# Tuning a nanobody against a YwqK family antitoxin

The target was a YwqK family toxin-antitoxin system antitoxin from Nocardiopsaceae, possibly a single domain of the full protein. Its site spanned a set of strands and their neighboring loops, with an acidic stretch beside aromatic and aliphatic side chains.

Target sequence: MRRIDAEDLDLLEETGAVLRGRGFTGRVVETEETGVTARTFVNGVASGPDIAWNSDGRVVSLGNLATGGLPVGPSHHWDAEGRLVFEYVNDVSGNHRLSLRWDTEGRLVSEERHRAQFGRFDPATGEQRPAPWL

Starting nanobody (VHH, 115 residues): QVQLVESGGALVQPGGSLRLSCAASGFPVEFYLMRWYRQAPGKEREWVAGMGRTDGKTSYEDSVKGRFTISRDDARNTVYLQMNSLKPEDTAVYYCNVKYYRDYWGQGTQVTVSS

Predicted complex (target, then binder):
Amino acid sequence: MRRIDAEDLDLLEETGAVLRGRGFTGRVVETEETGVTARTFVNGVASGPDIAWNSDGRVVSLGNLATGGLPVGPSHHWDAEGRLVFEYVNDVSGNHRLSLRWDTEGRLVSEERHRAQFGRFDPATGEQRPAPWL
Amino acid sequence: QVQLVESGGALVQPGGSLRLSCAASGFPVEFYLMRWYRQAPGKEREWVAGMGRTDGKTSYEDSVKGRFTISRDDARNTVYLQMNSLKPEDTAVYYCNVKYYRDYWGQGTQVTVSS
Repeated sequence: MRRIDAEDLDLLEETGAVLRGRGFTGRVVETEETGVTARTFVNGVASGPDIAWNSDGRVVSLGNLATGGLPVGPSHHWDAEGRLVFEYVNDVSGNHRLSLRWDTEGRLVSEERHRAQFGRFDPATGEQRPAPWL
Repeated sequence: QVQLVESGGALVQPGGSLRLSCAASGFPVEFYLMRWYRQAPGKEREWVAGMGRTDGKTSYEDSVKGRFTISRDDARNTVYLQMNSLKPEDTAVYYCNVKYYRDYWGQGTQVTVSS
């Protein structure tokens, strides 16, 4: 998989990455004011791992995007000392299903669970759709 | 679902102070890069300040260092921009931004610094 710095793309937008008139496939690295991120694109569309490092080079966020940039599955968040402190889980429709929070000693201090709500937004209209199987 | 709502913009005299608020919903502000931008009439939107993921490390555009302070209240899920020693060149619409897999923006709040 190719890796490129964001500044070397012809175009980088919220939903697309273009190089030499074609959708970029690979990992796009972007320097932020307080760290670095890497997003994965397939044919110019955000899809796959989404990673962030702090300015000390430690991983602070790891998540995954379905095709089209929709968050799917767990995202994990670490503090500056490398302790896992937060997890946020989306289902395949982008609905929030679970949040877990740990203190710095690894004790679970918060757990929020949510029932599924299928078709959170209709991609054509933007209207929320109820889940047909619930 | 992700929503950012800015407030606190006002007309102030040079040398005055103002605090902007950005109320966030749909994600916890603690774990994402939160930013303030501003846009003066006829100019490109420019970055002002940022607060880093998890560690809360702050960064500022050179012209506002020492005058502006970004902060957050995780319990209220709100980010602030304290602006001191305001100058006429700080006049702009101020926008809150989050990088939550993609960029989301609020509607903006107008700050005017004028005698």

Every structure here was computed, and every verdict on binding is a prediction drawn from a modeled interface, with nothing measured. Residues are numbered sequentially along each chain, without an antibody numbering scheme. A script chose the substitutions, and each round was compared with the baseline, the best design up to that point.

## Round 1: Pro28→Ala/Phe31→Leu

The binder with Pro28→Ala/Phe31→Leu was predicted to bind less avidly than the baseline. In CDR1, Pro28 had rested on the target's Phe86, while Phe31 lay against target His77, Val85 and Phe86. Ala28 made no lasting contact, and Leu31 no longer reached Val85. The binder's Lys99 also lost its salt bridge to target Glu32. Smaller side chains probably covered this hydrophobic patch less well, though neither substitution can be blamed alone.

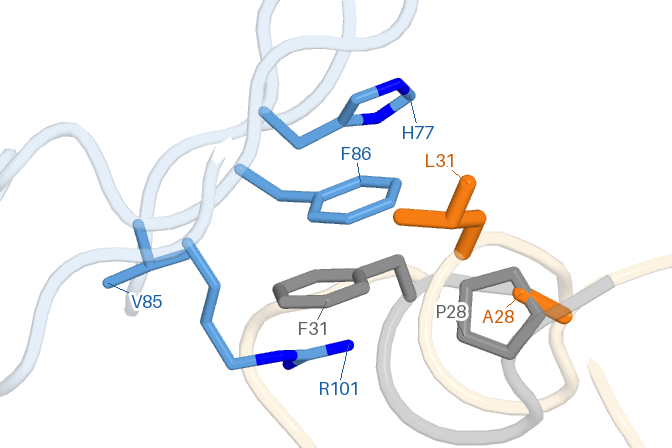
Pro28→Ala and Phe31→Leu near target His77, Val85, Phe86 and Arg101, with old side chains in gray, new ones in orange and target residues in blue. Here and below, any dashes link polar atoms that lie close in one sampled model; the text counts only contacts that most of the models share.

## Round 2: Arg53→Gln

For Arg53→Gln, the predicted verdict was an impaired binder. Arg53, in CDR2, had formed a salt bridge with the target's Glu32 while lying against target Ala52 and Val60. Glutamine is shorter and neutral, so it cannot supply that charge pairing. The variant could not be placed reliably on the target, leaving its new contacts unknown.

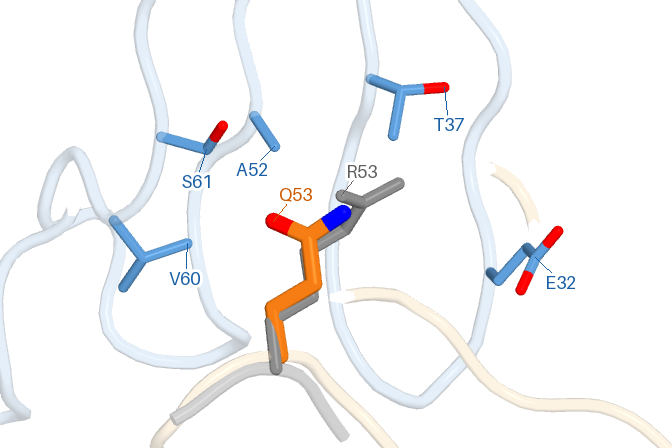
Arg53→Gln with target Glu32, Thr37, Ala52, Val60 and Ser61.

## Round 3: Asp103→Asn

The Asp103→Asn variant's predicted affinity increased, and it became the baseline. This CDR3 position sat against the target's Glu14 both before and after, and the binder's Lys99 now also nestled against target Glu32. Asparagine keeps roughly the shape of aspartate without the charge, so the gain plausibly came from easing repulsion between two neighboring acids.

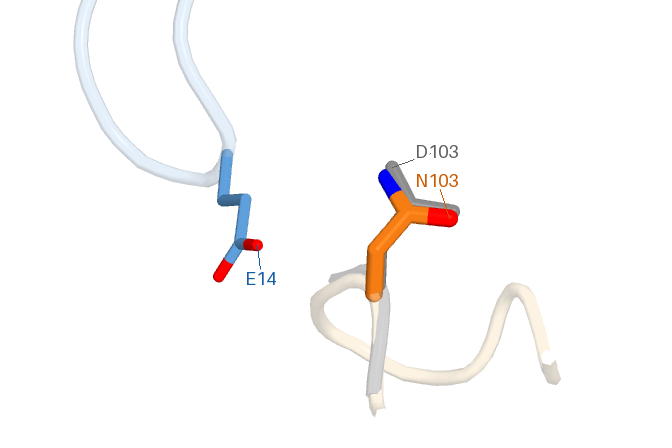
Asp103→Asn beside target Glu14.

## Round 4: Leu33→Asn/Asn103→Asp

With Leu33→Asn/Asn103→Asp, expected affinity sank far below the baseline. Leu33, in CDR1, had leaned on the target's Glu32 and Glu33, and Asn103 on target Glu14; the variant had no dependable binding pose. Restoring Asp103 undid the previous gain, but the starting design had docked with that residue. Losing the leucine, which could cover the nonpolar stems of the glutamates, therefore probably added to the damage.

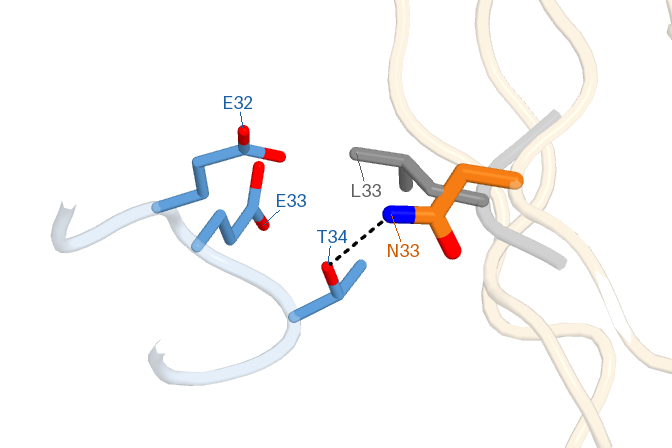
Leu33→Asn with target Glu32, Glu33 and Thr34.

## Round 5: Tyr101→Leu

The binder carrying Tyr101→Leu was expected to hold the target less tightly than the baseline. Tyr101, in CDR3, had spread across the target's Gly69, Leu70 and Pro71, with its backbone hydrogen-bonded to target Arg39. Leucine retained only the Pro71 contact. Hydrophobicity alone was apparently insufficient on this stretch.

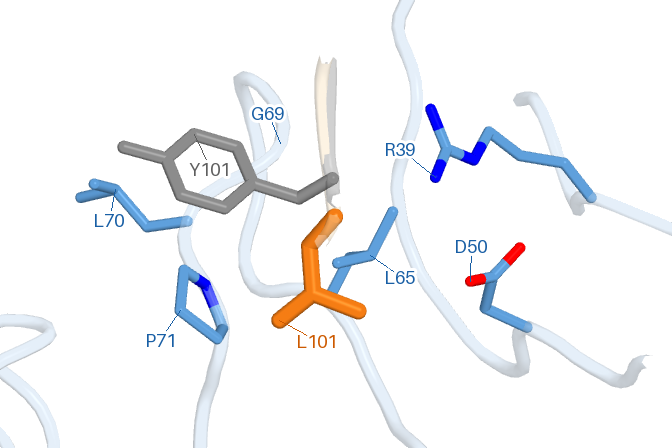
Tyr101→Leu among target Arg39, Asp50, Leu65, Gly69, Leu70 and Pro71.

## Round 6: Gly52→Ser/Asp55→Asn

Gly52→Ser/Asp55→Asn was judged, in the prediction, a severely impaired binder. Both CDR2 residues had only grazed the target, Gly52 at Thr34 and Asp55 at Asn54, Ser55 and Ala80. No trustworthy pose emerged for the variant, and such light contacts did not explain so large a loss. Glycine may have provided room or a backbone shape that the loop needed, but it was never changed alone.

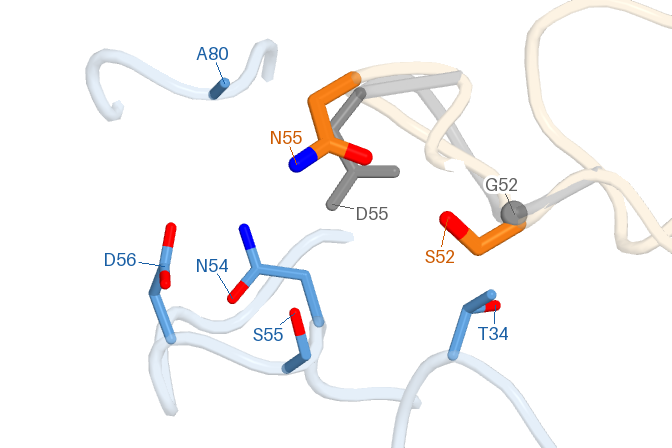
Gly52→Ser and Asp55→Asn, overlaid on the earlier design's pose, near target Thr34, Asn54, Ser55, Asp56 and Ala80.

## Round 7: Arg35→Met

Predicted affinity fell sharply for the Arg35→Met variant. Arg35, at the end of CDR1, had made a salt bridge with the target's Glu33. Methionine offers a long, flexible chain without a charge, and the model could no longer settle on a binding pose. This suggested that the ion pair helped anchor the nanobody.

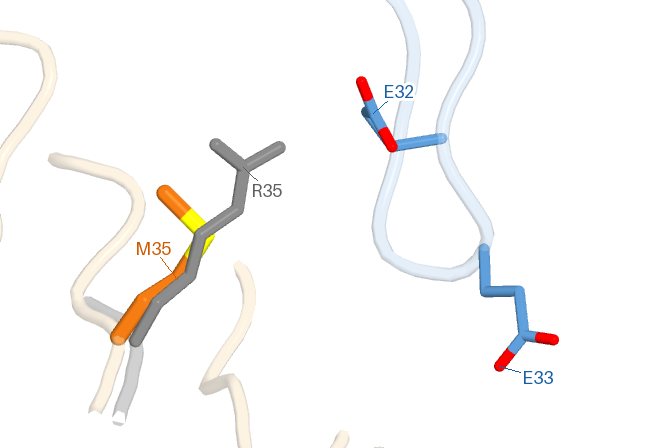
Arg35→Met beside target Glu32 and Glu33.

## Round 8: Asp55→Ser/Lys57→Ile

The computed affinity of Asp55→Ser/Lys57→Ile slipped below the baseline. Lys57, in CDR2, had hydrogen-bonded to the target's Ser55 and paired with target Asp56. Isoleucine could do neither and merely brushed target Thr34 and Ser55, while the binder's new Ser55 just reached target Ala80. Losing the lysine's polar bonds was a plausible cause, although the two substitutions were not separated.

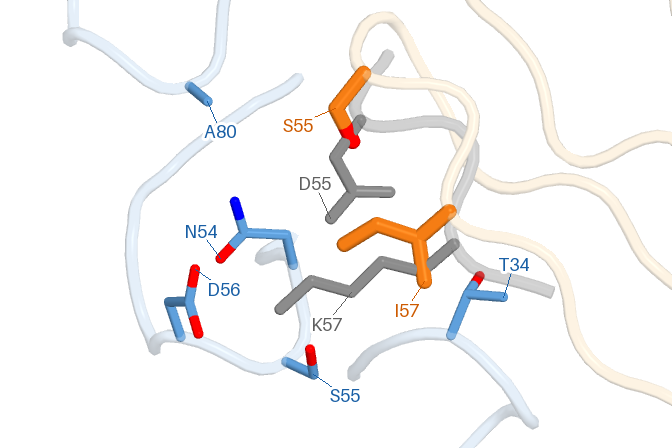
Asp55→Ser and Lys57→Ile with target Thr34, Asn54, Ser55, Asp56 and Ala80.

## Round 9: Phe27→Ile

The binder with Phe27→Ile was predicted to bind more avidly than the baseline and replaced it, carrying Asn103 forward. Phe27, in CDR1, had made no persistent contact with the target, and isoleucine only skimmed target Tyr88. That touch hardly explained the gain. The branched side chain may have changed how the loop sat.

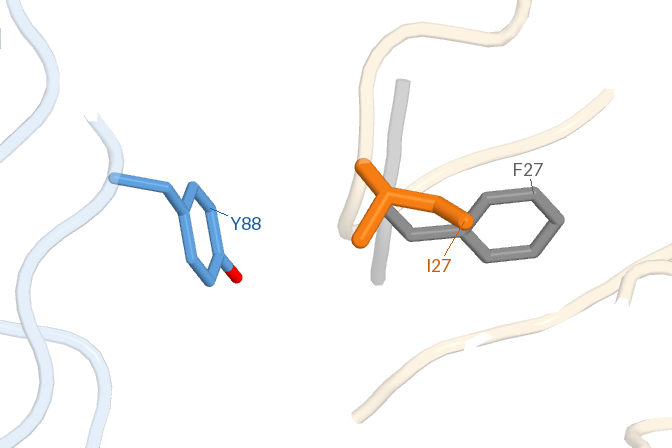
Phe27→Ile near target Tyr88.

## Round 10: Leu33→Ser/Lys57→Arg

For Leu33→Ser/Lys57→Arg, the modeled verdict was a much weaker binder. Arg57 preserved the salt bridge to the target's Asp56 but lost the hydrogen bond to target Ser55. Ser33 made only glancing contact with target Glu32 and Thr34, giving up leucine's snug fit against Glu32 and Glu33.

Nearby, the binder's Arg35 switched from target Glu33 to Glu32, and framework Trp47 lost its hydrogen bond to that same Glu33. As in round 4, a small polar residue at binder position 33 accompanied a large loss, though again alongside a second substitution.

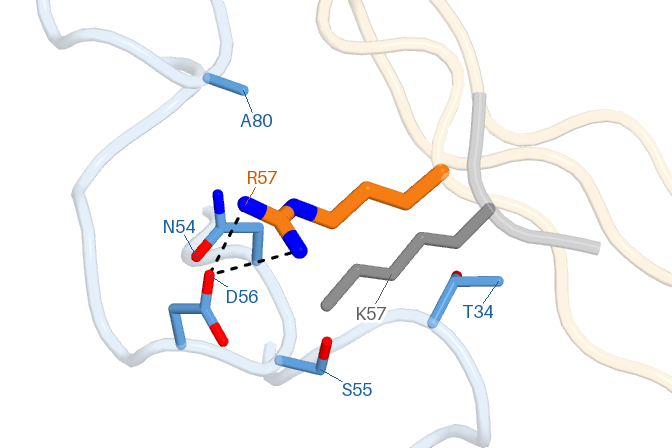
Lys57→Arg with target Thr34, Asn54, Ser55, Asp56 and Ala80.

## Round 11: Pro28→Lys

The Pro28→Lys variant's modeled affinity decreased. Lysine lay against the target's Phe86, as proline had, and the backbone of binder Tyr100 gained a hydrogen bond to target Arg39. However, binder Gly26 lost its backbone hydrogen bond to target Tyr88, and binder Tyr101 left target Leu70. With glycine at position 26, removing the rigid proline may have unsettled CDR1.

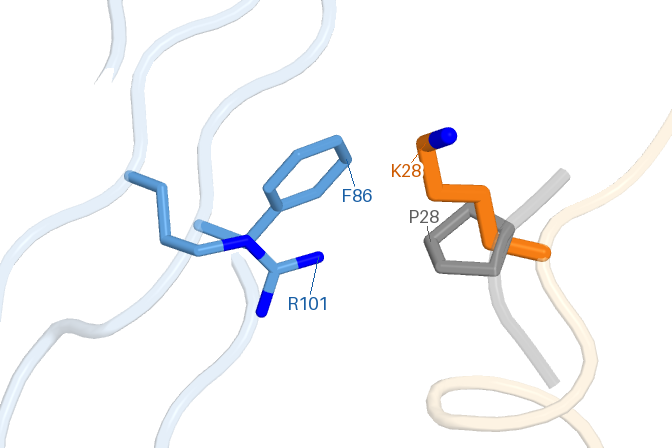
Pro28→Lys near target Phe86 and Arg101.

## Round 12: Gly26→Tyr

With Gly26→Tyr, predicted affinity stayed about level with the baseline, which was retained. This CDR1 position hydrogen-bonded to the target's Tyr88 through its backbone in both designs. The added ring found no steady partner, so it seemed to be tolerated without contributing.

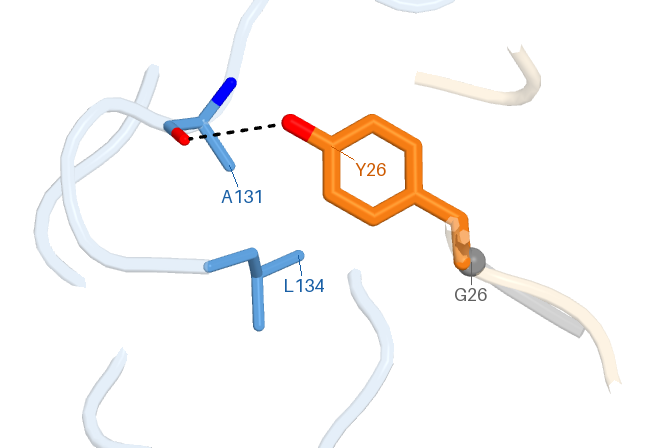
Gly26→Tyr with target Ala131 and Leu134.

## Round 13: Arg53→Tyr

The binder with Arg53→Tyr was expected to bind far less avidly than the baseline. Tyrosine kept the contacts with the target's Ala52 and Val60 but could not form the salt bridge to target Glu32. The binder's Arg35 moved over to that glutamate, and both it and binder Leu33 lost contact with target Glu33. Together with the glutamine result, this suggested that position 53 needed positive charge as well as bulk.

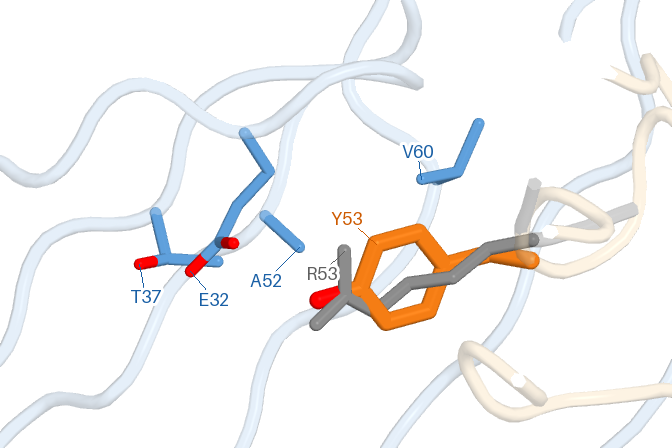
Arg53→Tyr among target Glu32, Thr37, Ala52 and Val60.

## Round 14: Tyr101→Phe

The prediction for Tyr101→Phe was a poorer binder. Phenylalanine kept the backbone hydrogen bond to the target's Arg39 and the contact with target Pro71, but exchanged target Gly69 and Leu70 for Leu65. Since leucine had also fallen short, the full tyrosine side chain seemed to fit best. Its hydroxyl may have helped position the ring, although no specific bond accounted for this.

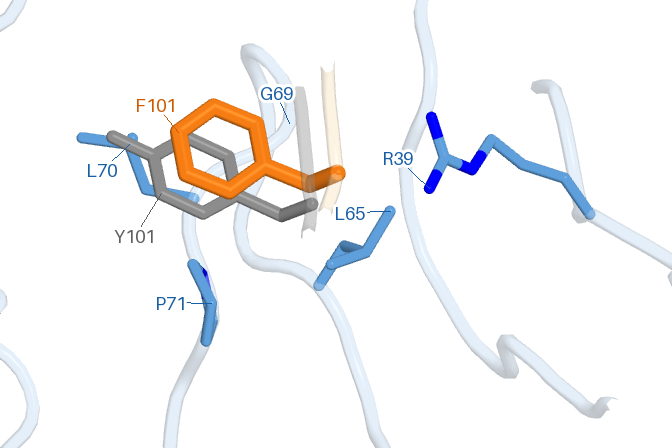
Tyr101→Phe with target Arg39, Leu65, Gly69, Leu70 and Pro71.

## Round 15: Gly26→Tyr/Pro28→Lys

The Gly26→Tyr/Pro28→Lys variant's predicted affinity increased, making it the new baseline. Tyr26 now lay against the target's His96 and hydrogen-bonded to its backbone. Lys28 maintained the contact with target Phe86 and took over the backbone hydrogen bond to target Tyr88 from position 26. Elsewhere, binder Tyr32 settled against target Tyr88, binder Tyr100 bonded to target His96, and binder Asp55 bonded to target Asn54.

On the same baseline, the lysine alone had been unfavorable and the tyrosine neutral, so the benefit belonged to the pair. Replacing proline plausibly let CDR1 shift into an arrangement where the new ring had a partner.

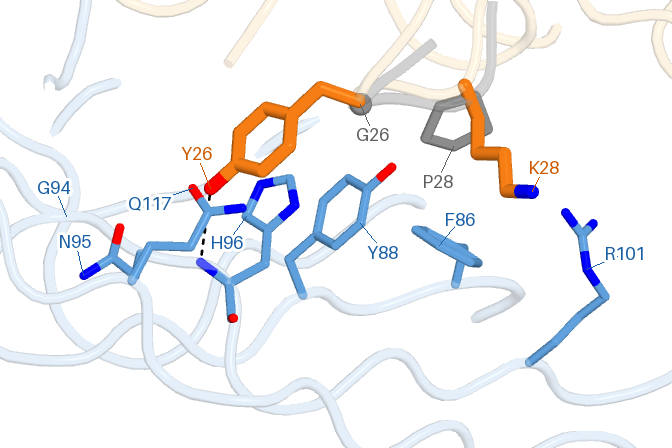
Gly26→Tyr and Pro28→Lys with target Phe86, Tyr88, Gly94, Asn95, His96, Arg101 and Gln117.

## The resulting nanobody

The best design overall came from round 15 and carried Gly26→Tyr/Phe27→Ile/Pro28→Lys/Asp103→Asn. It was predicted to bind far better than the starting nanobody, with a confidently modeled interface.

Final sequence: QVQLVESGGALVQPGGSLRLSCAASYIKVEFYLMRWYRQAPGKEREWVAGMGRTDGKTSYEDSVKGRFTISRDDARNTVYLQMNSLKPEDTAVYYCNVKYYRNYWGQGTQVTVSS

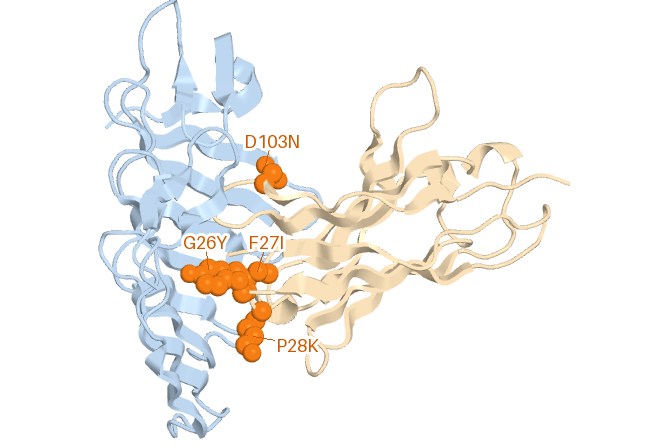
The whole final complex, with the target in pale blue, the binder in pale orange and side chains that differ from the start as orange spheres.

## What this target wants from a binder

The predictions favor positive charge facing the target's acidic stretch: binder Arg35 for target Glu33, and binder Arg53 for target Glu32. Binder Leu33 and Trp47 supported this region, and binder Lys99 paired with target Glu30 and Glu32. Nearby, they favor keeping binder Lys57 for target Ser55 and Asp56, while opposite target Glu14 they prefer neutral asparagine at binder position 103.

On the less polar surfaces, they favor tyrosine at binder position 101, against target Pro71, and probably phenylalanine at 31, against target His77, Val85 and Phe86. In CDR1 they prefer Ile27, with Tyr26 and Lys28 introduced together to engage target His96 and Tyr88.

The predictions argue against neutral replacements for binder Arg35 or Arg53, aspartate at 103, leucine or phenylalanine at 101, and Lys28 without Tyr26. Small polar residues at binder position 33 and serine at 52 also look risky, though that evidence came only from paired substitutions.